# Reading a nanobody interface on a DUF2110 family protein, edit by edit

The target is a DUF2110 family protein from Archaea, and the binder is a nanobody, with residues numbered sequentially along each chain.

Target: MTSNQYVAIAWEGSREESLPLQAILRTEGYVFTVEENEDFISIEVQIENESIRQLRDDVDALLVHFSSLED

Starting binder, the first baseline: QVQLAESGGGLVQAGGSLRLSCAASGRTDLIHSMGWFRQAPGKERDFVAGIRVASGRTYYADSVKGRFTITRDNYKNTLYLQMDSLKPEDTAVYYCKGYVALPYPGVFEVVWGQGTLVTVSS

Structure prediction before any mutation:
Amino acid sequence: MTSNQYVAIAWEGSREESLPLQAILRTEGYVFTVEENEDFISIEVQIENESIRQLRDDVDALLVHFSSLED
Amino acid sequence: QVQLAESGGGLVQAGGSLRLSCAASGRTDLIHSMGWFRQAPGKERDFVAGIRVASGRTYYADSVKGRFTITRDNYKNTLYLQMDSLKPEDTAVYYCKGYVALPYPGVFEVVWGQGTLVTVSS
């Protein structure tokens, strides 16, 4: 059995706030899902890697994208 | 560092009732929202019900509205799903899910429990 490492990171906000995030996720090649209800949109990003170090780097890169949206 | 453990699954006849529990442990002060999902054999994992911890606001899938009730005991950090008027199509493994706050506004770590099997016989 392969020992891939997985992390799922979620983002919540308005549809309007989500559009630049979705564009970044597509451009950078992340695997993600989008779920919308009346109150908010939820995006879940699945990150996997065989290396724990690379997984951490991938998560850190994603978190930088999230922080950039607050500008 | 947040762990979720479901319990309360079992075999029940159609029309019956069952209550699921999900005990949260660890940094439970960081839990933003929790919910129930279910997965029938050969199907995708589907949303059932959710609750936001701070406001207590609840959300339900159309297929369970009026039959299922989600509640949370904030002191015990335990999520419940009361399932009434059960149907064979409610048969699934039920999973507890949590969004645990990270130090970025609106960003969470996703945490899942191990699942508890509910079988509804006709």

Everything below, structures and outcomes alike, comes from a structural model: the effects are likely, but none has been verified by measurement.

## The CDR3 tip: Y104 and V107

The first candidate is Y104K, in the binder's CDR3. Computed against the baseline, it is negative for predicted binding. Y104 rests on the target's L63 and S67. K104 instead lies against F66 and forms a salt bridge with E70, while the binder's Y99 loses its contacts with E12, S42 and E44. The new salt bridge evidently doesn't pay for the change. Perhaps a flexible, charged chain is a poor stand-in for an aromatic ring on this partly greasy patch. The baseline stays.

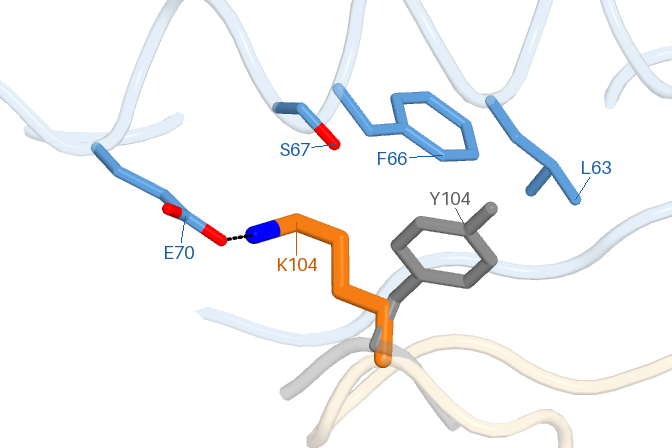
Close-up of Y104K, old side chain in gray and new one in orange, with target residues L63, F66, S67 and E70 in blue. Dashes in these pictures mark polar contacts in a single prediction; only those that persist from model to model count as bonds in the text.

Next is V107D, three residues further along CDR3. With this edit the binder is predicted to underperform the baseline by a wide margin. V107 packs against the target's F66. For D107 the model finds no placement it trusts, so there are no new contacts to read. The likely problem is a negative charge where a small greasy side chain used to meet an aromatic ring. The baseline is unchanged.

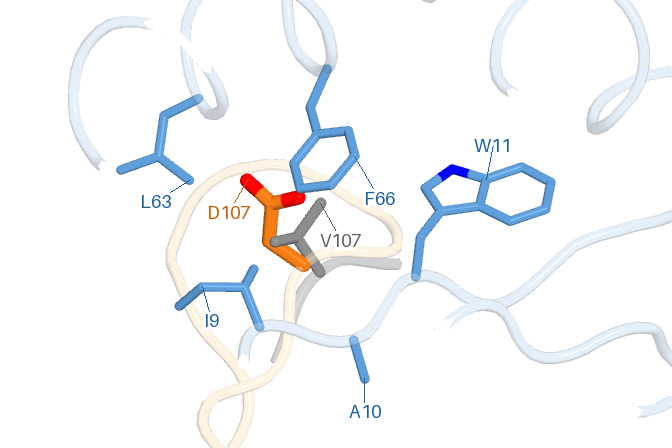
Close-up of V107D laid onto the earlier design's pose, with target residues I9, A10, W11, L63 and F66.

## The CDR3 strand and its charged neighbors: K97, Y99, F108, V110, with R57 from CDR2

This candidate carries two edits, K97E and V110A, both in CDR3. It would seem that the pair leaves predicted affinity for the target lower. K97 makes a salt bridge with the target's E44, whereas E97 puts a like charge close to it. A110 keeps V110's backbone hydrogen bond with A8 and its packing on A8 and E44, but loses A10. Repulsion at E44 is a plausible cause, though the smaller side chain at 110 could contribute too. The baseline stays.

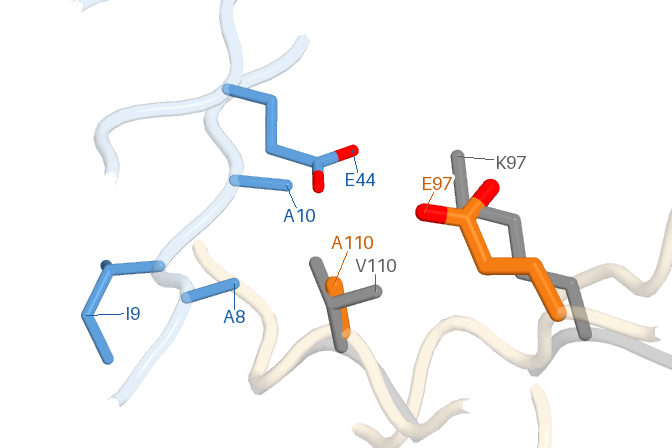
Close-up of K97E and V110A, with target residues A8, I9, A10 and E44.

R57S, in CDR2, comes together with F108V, in CDR3. Computed against the baseline, the pair is strongly negative for predicted binding. R57 forms a salt bridge with the target's D39. F108 shares backbone hydrogen bonding with A10 and packs on A10 and E12. The model gives no trustworthy placement for either new side chain. Losing a positive charge and an aromatic ring together may be too much, but nothing here says which matters more. The baseline holds.

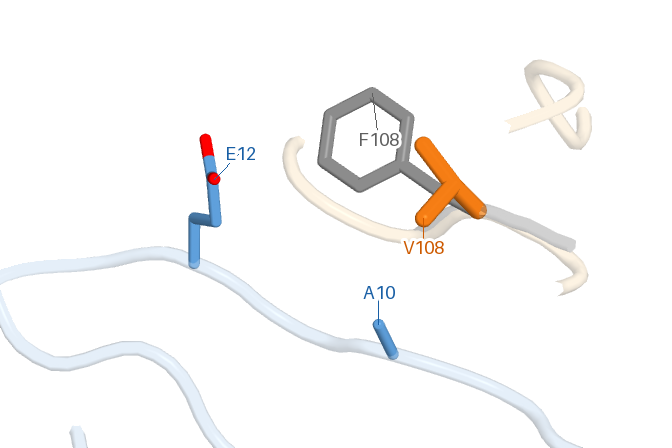
Close-up of F108V, with target residues A10 and E12.

Now Y99K with V110I, both in CDR3. The binder is predicted to perform like the baseline. Y99 packs on the target's A10, E12 and E44 and hydrogen-bonds to S42 and E44. K99 trades that for a salt bridge with E12 and a hydrogen bond to S42. I110 keeps all of V110's contacts. My inference is that charge pairing at 99 roughly makes up for the lost aromatic packing. Neither edit is carried forward.

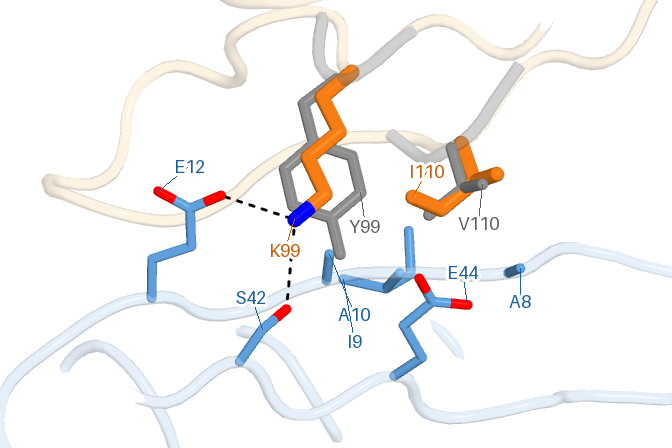
Close-up of Y99K and V110I, with target residues A8, I9, A10, E12, S42 and E44.

## Back at the tip: P105 and Y104 near E70

P105H changes a CDR3 residue at the edge of the tip. It would seem that this edit leaves predicted affinity for the target about where it was. P105 packs on the target's E70; H105 reaches the same residue through a hydrogen bond from its own backbone. One modest contact replaces another, which probably explains the small effect. The baseline remains.

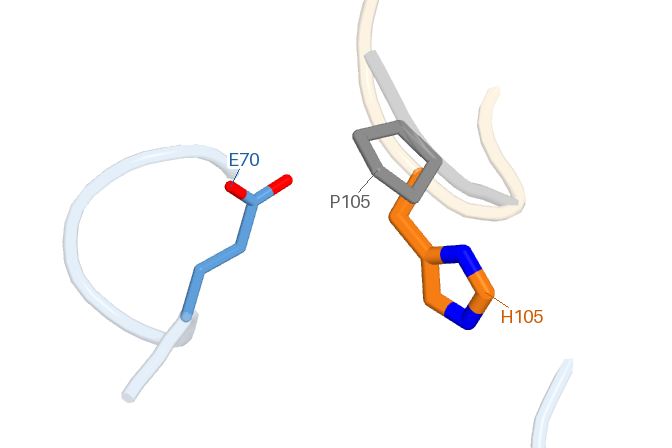
Close-up of P105H, with target residue E70.

Position 104 returns with Y104H. Computed against the baseline, it is flat for predicted binding. H104 gives up Y104's contact with the target's L63 but still packs on S67, adds F66 and E70, and hydrogen-bonds to S67 and E70. In CDR2, R57 also gains a salt bridge with E38. Histidine is smaller than tyrosine but still aromatic and polar, which may be why it is tolerated better than lysine. The baseline stays put.

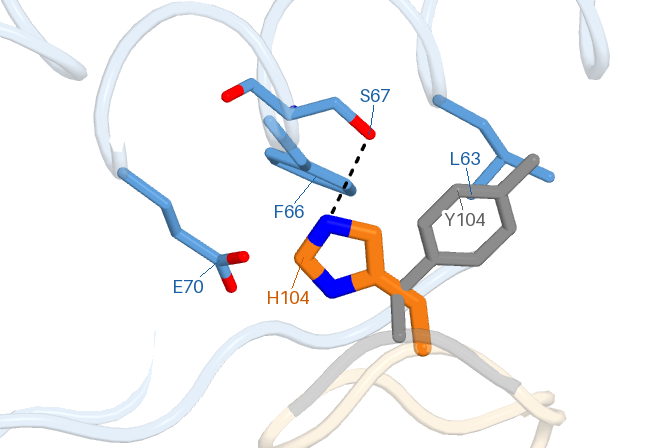
Close-up of Y104H, with target residues L63, F66, S67 and E70.

## The end of CDR3: E109

E109L sits between F108 and V110. With this edit the binder is predicted to outperform the baseline. E109 makes only a glancing contact with the target's A8, and L109 grazes V7, A8 and I9. Y99 loses its contacts with E12, S42 and E44 along the way, so the contact list alone doesn't account for the gain. A reasonable guess is that a greasy side chain suits these greasy neighbors better than a charged one. E109L is carried forward in the new baseline.

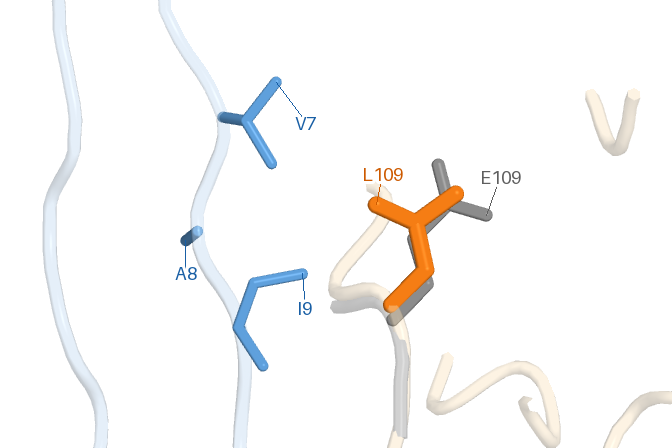
Close-up of E109L, with target residues V7, A8 and I9.

## The CDR3 core: G106 and V107, with R57 from CDR2

G106Y puts a large aromatic side chain between P105 and V107. It would seem that this edit leaves predicted affinity for the target far lower. G106 pairs backbone to backbone with the target's E12. Y106 pairs with A10 instead, packs on L63 and F66, and hydrogen-bonds to E70, but the whole binder shifts. R52 loses F40, Y59 loses its hydrogen bond to D39, and P105 loses E70. The ring's bulk probably forces the move, and the new contacts don't make up for it. The baseline stays.

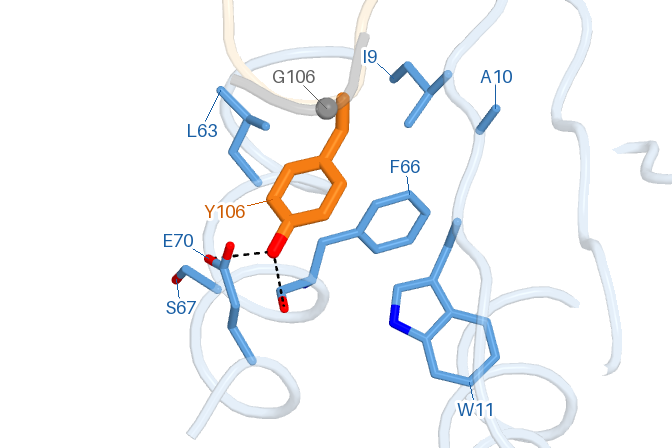
Close-up of G106Y, with the old binder laid onto the new pose and target residues I9, A10, W11, L63, F66, S67 and E70.

The next candidate combines R57H and V107A. Computed against the baseline, the pair is strongly negative for predicted binding. R57 now bridges both E38 and D39 on the target, while H57 has no steady contact there. A107 still touches F66, with a smaller side chain. The lost charge pairing looks like the larger change on paper, but the edits came together and can't be separated. The baseline is kept.

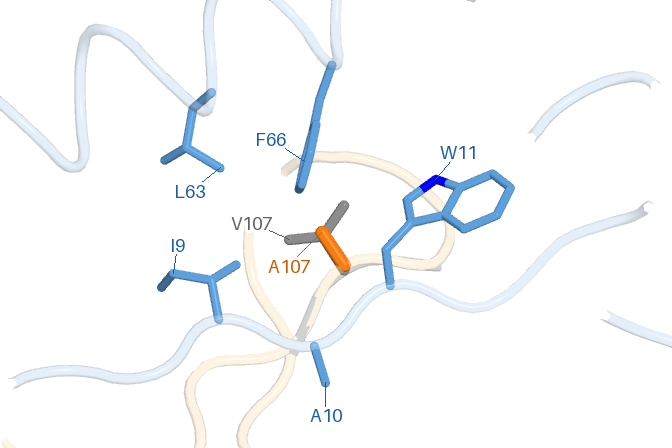
Close-up of V107A, with target residues I9, A10, W11, L63 and F66.

## The strand again: K97, F108 and V110

K97G tests position 97 on its own. The binder is predicted to underperform the baseline by a wide margin. K97's salt bridge with the target's E44 disappears, and G97 has no steady contact. Y99 regains contacts with E12 and S42, yet that doesn't rescue the candidate. The simplest inference is that E44 needs a positive partner. The baseline stays.

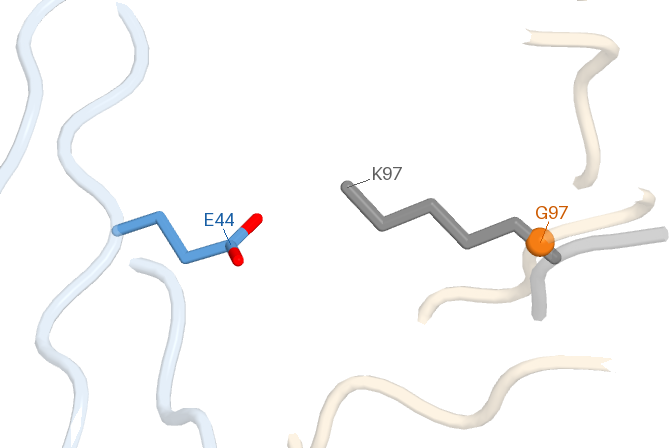
Close-up of K97G, with target residue E44.

F108R and V110Y arrive together. It would seem that the pair leaves predicted affinity for the target far lower. Both original residues share backbone hydrogen bonds with the target strand, F108 at A10 and V110 at A8, and both pack on it. Neither replacement has a placement the model trusts. A charge at 108 and extra bulk at 110 are both plausible culprits, with no way to divide the blame. The baseline holds.

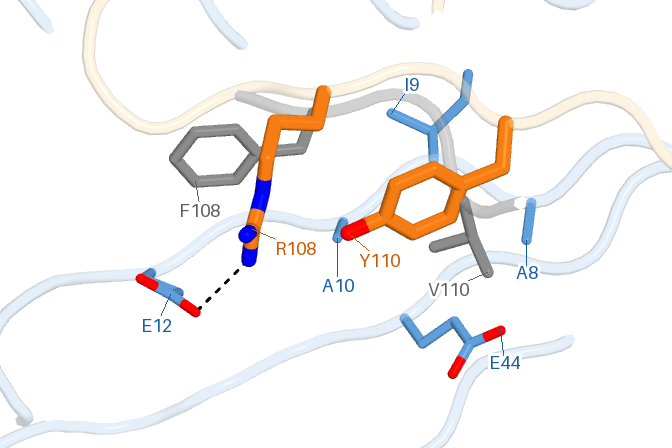
Close-up of F108R and V110Y, with target residues A8, I9, A10, E12 and E44.

## The acidic corner: position 106, with Y59 and Y104

G106R revisits the CDR3 glycine. Computed against the baseline, it is positive for predicted binding. R106 keeps the backbone pairing with the target's E12, packs on W11 and E12, and adds salt bridges with E17 and E70. A positive charge between two acids is the natural explanation. G106R joins E109L in the new baseline.

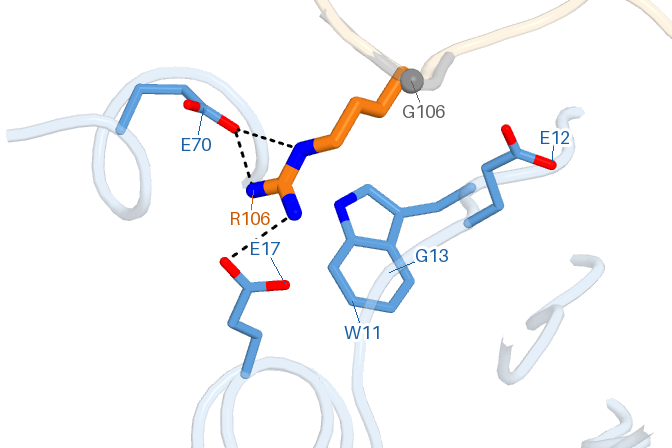
Close-up of G106R, with target residues W11, E12, G13, E17 and E70.

Y59V, in CDR2, is paired with Y104I, in CDR3. The binder is predicted to perform like the baseline. V59 loses Y59's packing on the target's N37 and D39 and its hydrogen bond to D39, and R57 drops its salt bridge with E38. I104 keeps L63 and adds F66. Greasy contact at 104 may offset the CDR2 losses, but the pair can't settle that. Neither edit is kept.

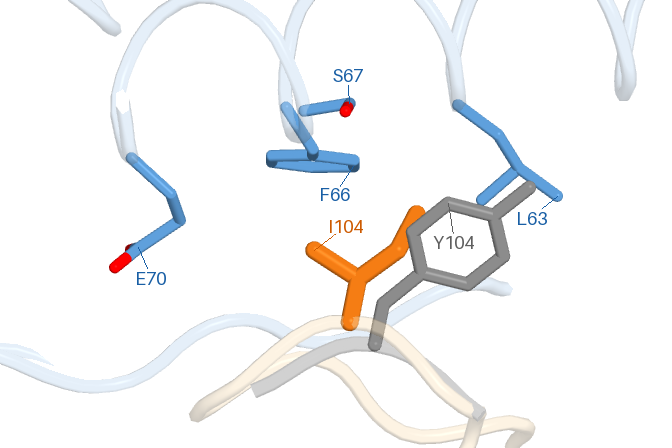
Close-up of Y104I, with target residues L63, F66, S67 and E70.

R106Q keeps a polar side chain at 106 but removes the charge. It would seem that this edit leaves predicted affinity for the target far lower. Q106 retains the backbone pairing with E12, and its side chain hydrogen-bonds to E12's backbone. The packing on W11 and both salt bridges, with E17 and E70, are gone. Polarity without charge doesn't appear to be enough here. The baseline stays.

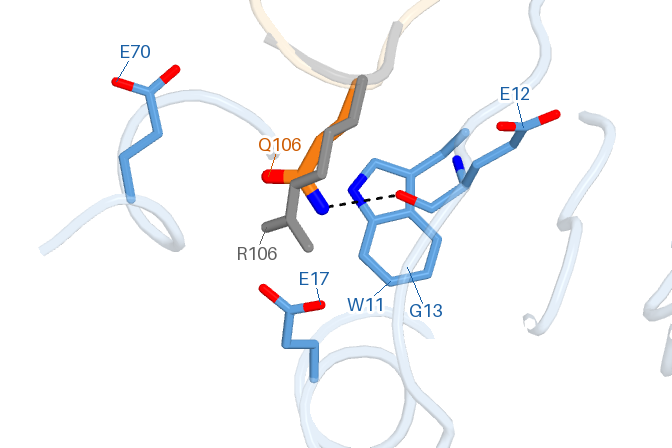
Close-up of R106Q, with target residues W11, E12, G13, E17 and E70.

## The middle of CDR3: Y99 and A101, then 106

Y99K reappears, this time with A101P. Computed against the baseline, the pair is positive for predicted binding. Y99 currently packs only on the target's A10; K99 forms a salt bridge with E12 and a hydrogen bond to S42. Position 101 has no steady target contact before or after. The charge pairing at 99 is a sensible partial explanation, but proline might help by stiffening the loop, and the two weren't tested apart. Both edits enter the new baseline.

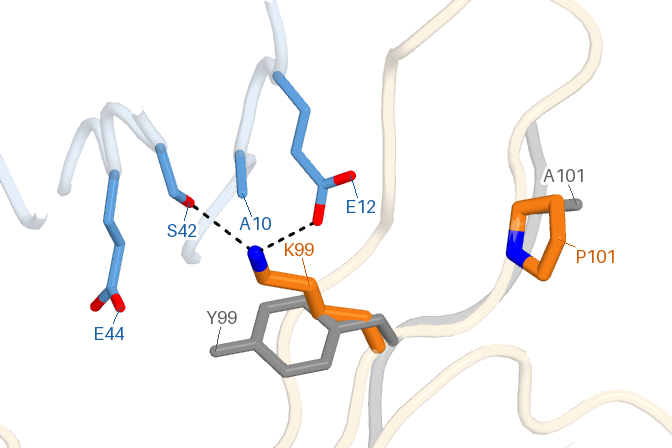
Close-up of Y99K and A101P, with target residues A10, E12, S42 and E44.

R106W swaps the arginine for a large aromatic. With this edit the binder is predicted to underperform the baseline by a wide margin. W106 packs on the target's W11, L63, F66 and E70, but both salt bridges vanish, its backbone pairs with A10 instead of E12, and the binder shifts. R52 loses F40, and R57 loses E38. As with tyrosine here, bulky aromatic contact seems a poor trade for the original pose. The baseline stands.

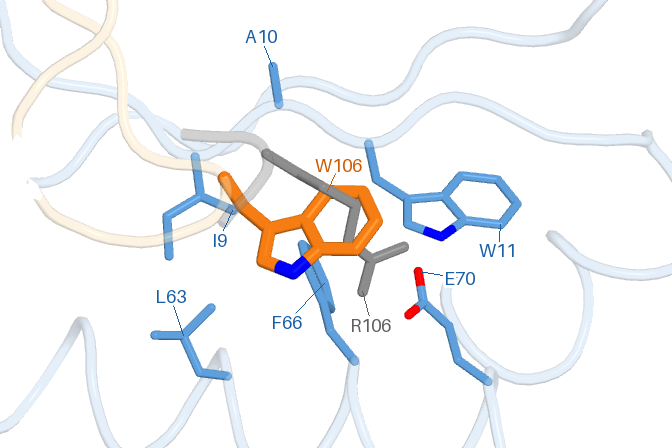
Close-up of R106W, with the old binder laid onto the new pose and target residues I9, A10, W11, L63, F66 and E70.

## The overall best, and what this target wants

The best design carries E109L, G106R, Y99K and A101P, and is predicted to bind far better than the start.

Final binder: QVQLAESGGGLVQAGGSLRLSCAASGRTDLIHSMGWFRQAPGKERDFVAGIRVASGRTYYADSVKGRFTITRDNYKNTLYLQMDSLKPEDTAVYYCKGKVPLPYPRVFLVVWGQGTLVTVSS

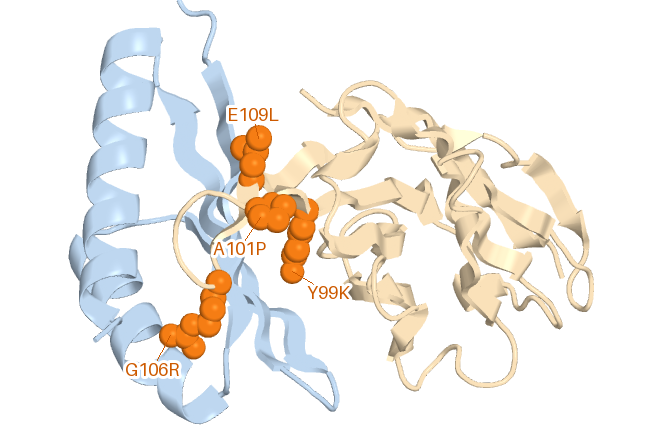
The whole final complex, target in pale blue and binder in pale orange, with side chains that differ from the start as orange spheres.

This face of the target is rich in acids, and the predictions favor meeting them with well-placed positive charge. Position 97 wants lysine opposite E44: glycine fails on its own, and glutamate does worse in a pair. Position 106 wants arginine for E17 and E70; glutamine, tyrosine and tryptophan all fall far behind. Lysine at 99 looks useful against E12, though it was only tried alongside other edits. R57 is probably worth keeping for E38 and D39, with the same caveat.

Between those charges, the binder needs modest greasy contact. Keep valine at 107, where aspartate is strongly disfavored. Keep phenylalanine at 108 and valine at 110, although the evidence there comes only from pairs, and isoleucine at 110 looks tolerable. Leucine suits 109. Position 104 is more forgiving: histidine holds level, isoleucine does so in a pair, and lysine slips. Position 105 accepts histidine.

What to avoid is acid facing acid, charge pushed into the greasy patch by F66, and bulky aromatics at 106 that shift the whole binder. New contacts don't help if the old pose is lost in making them.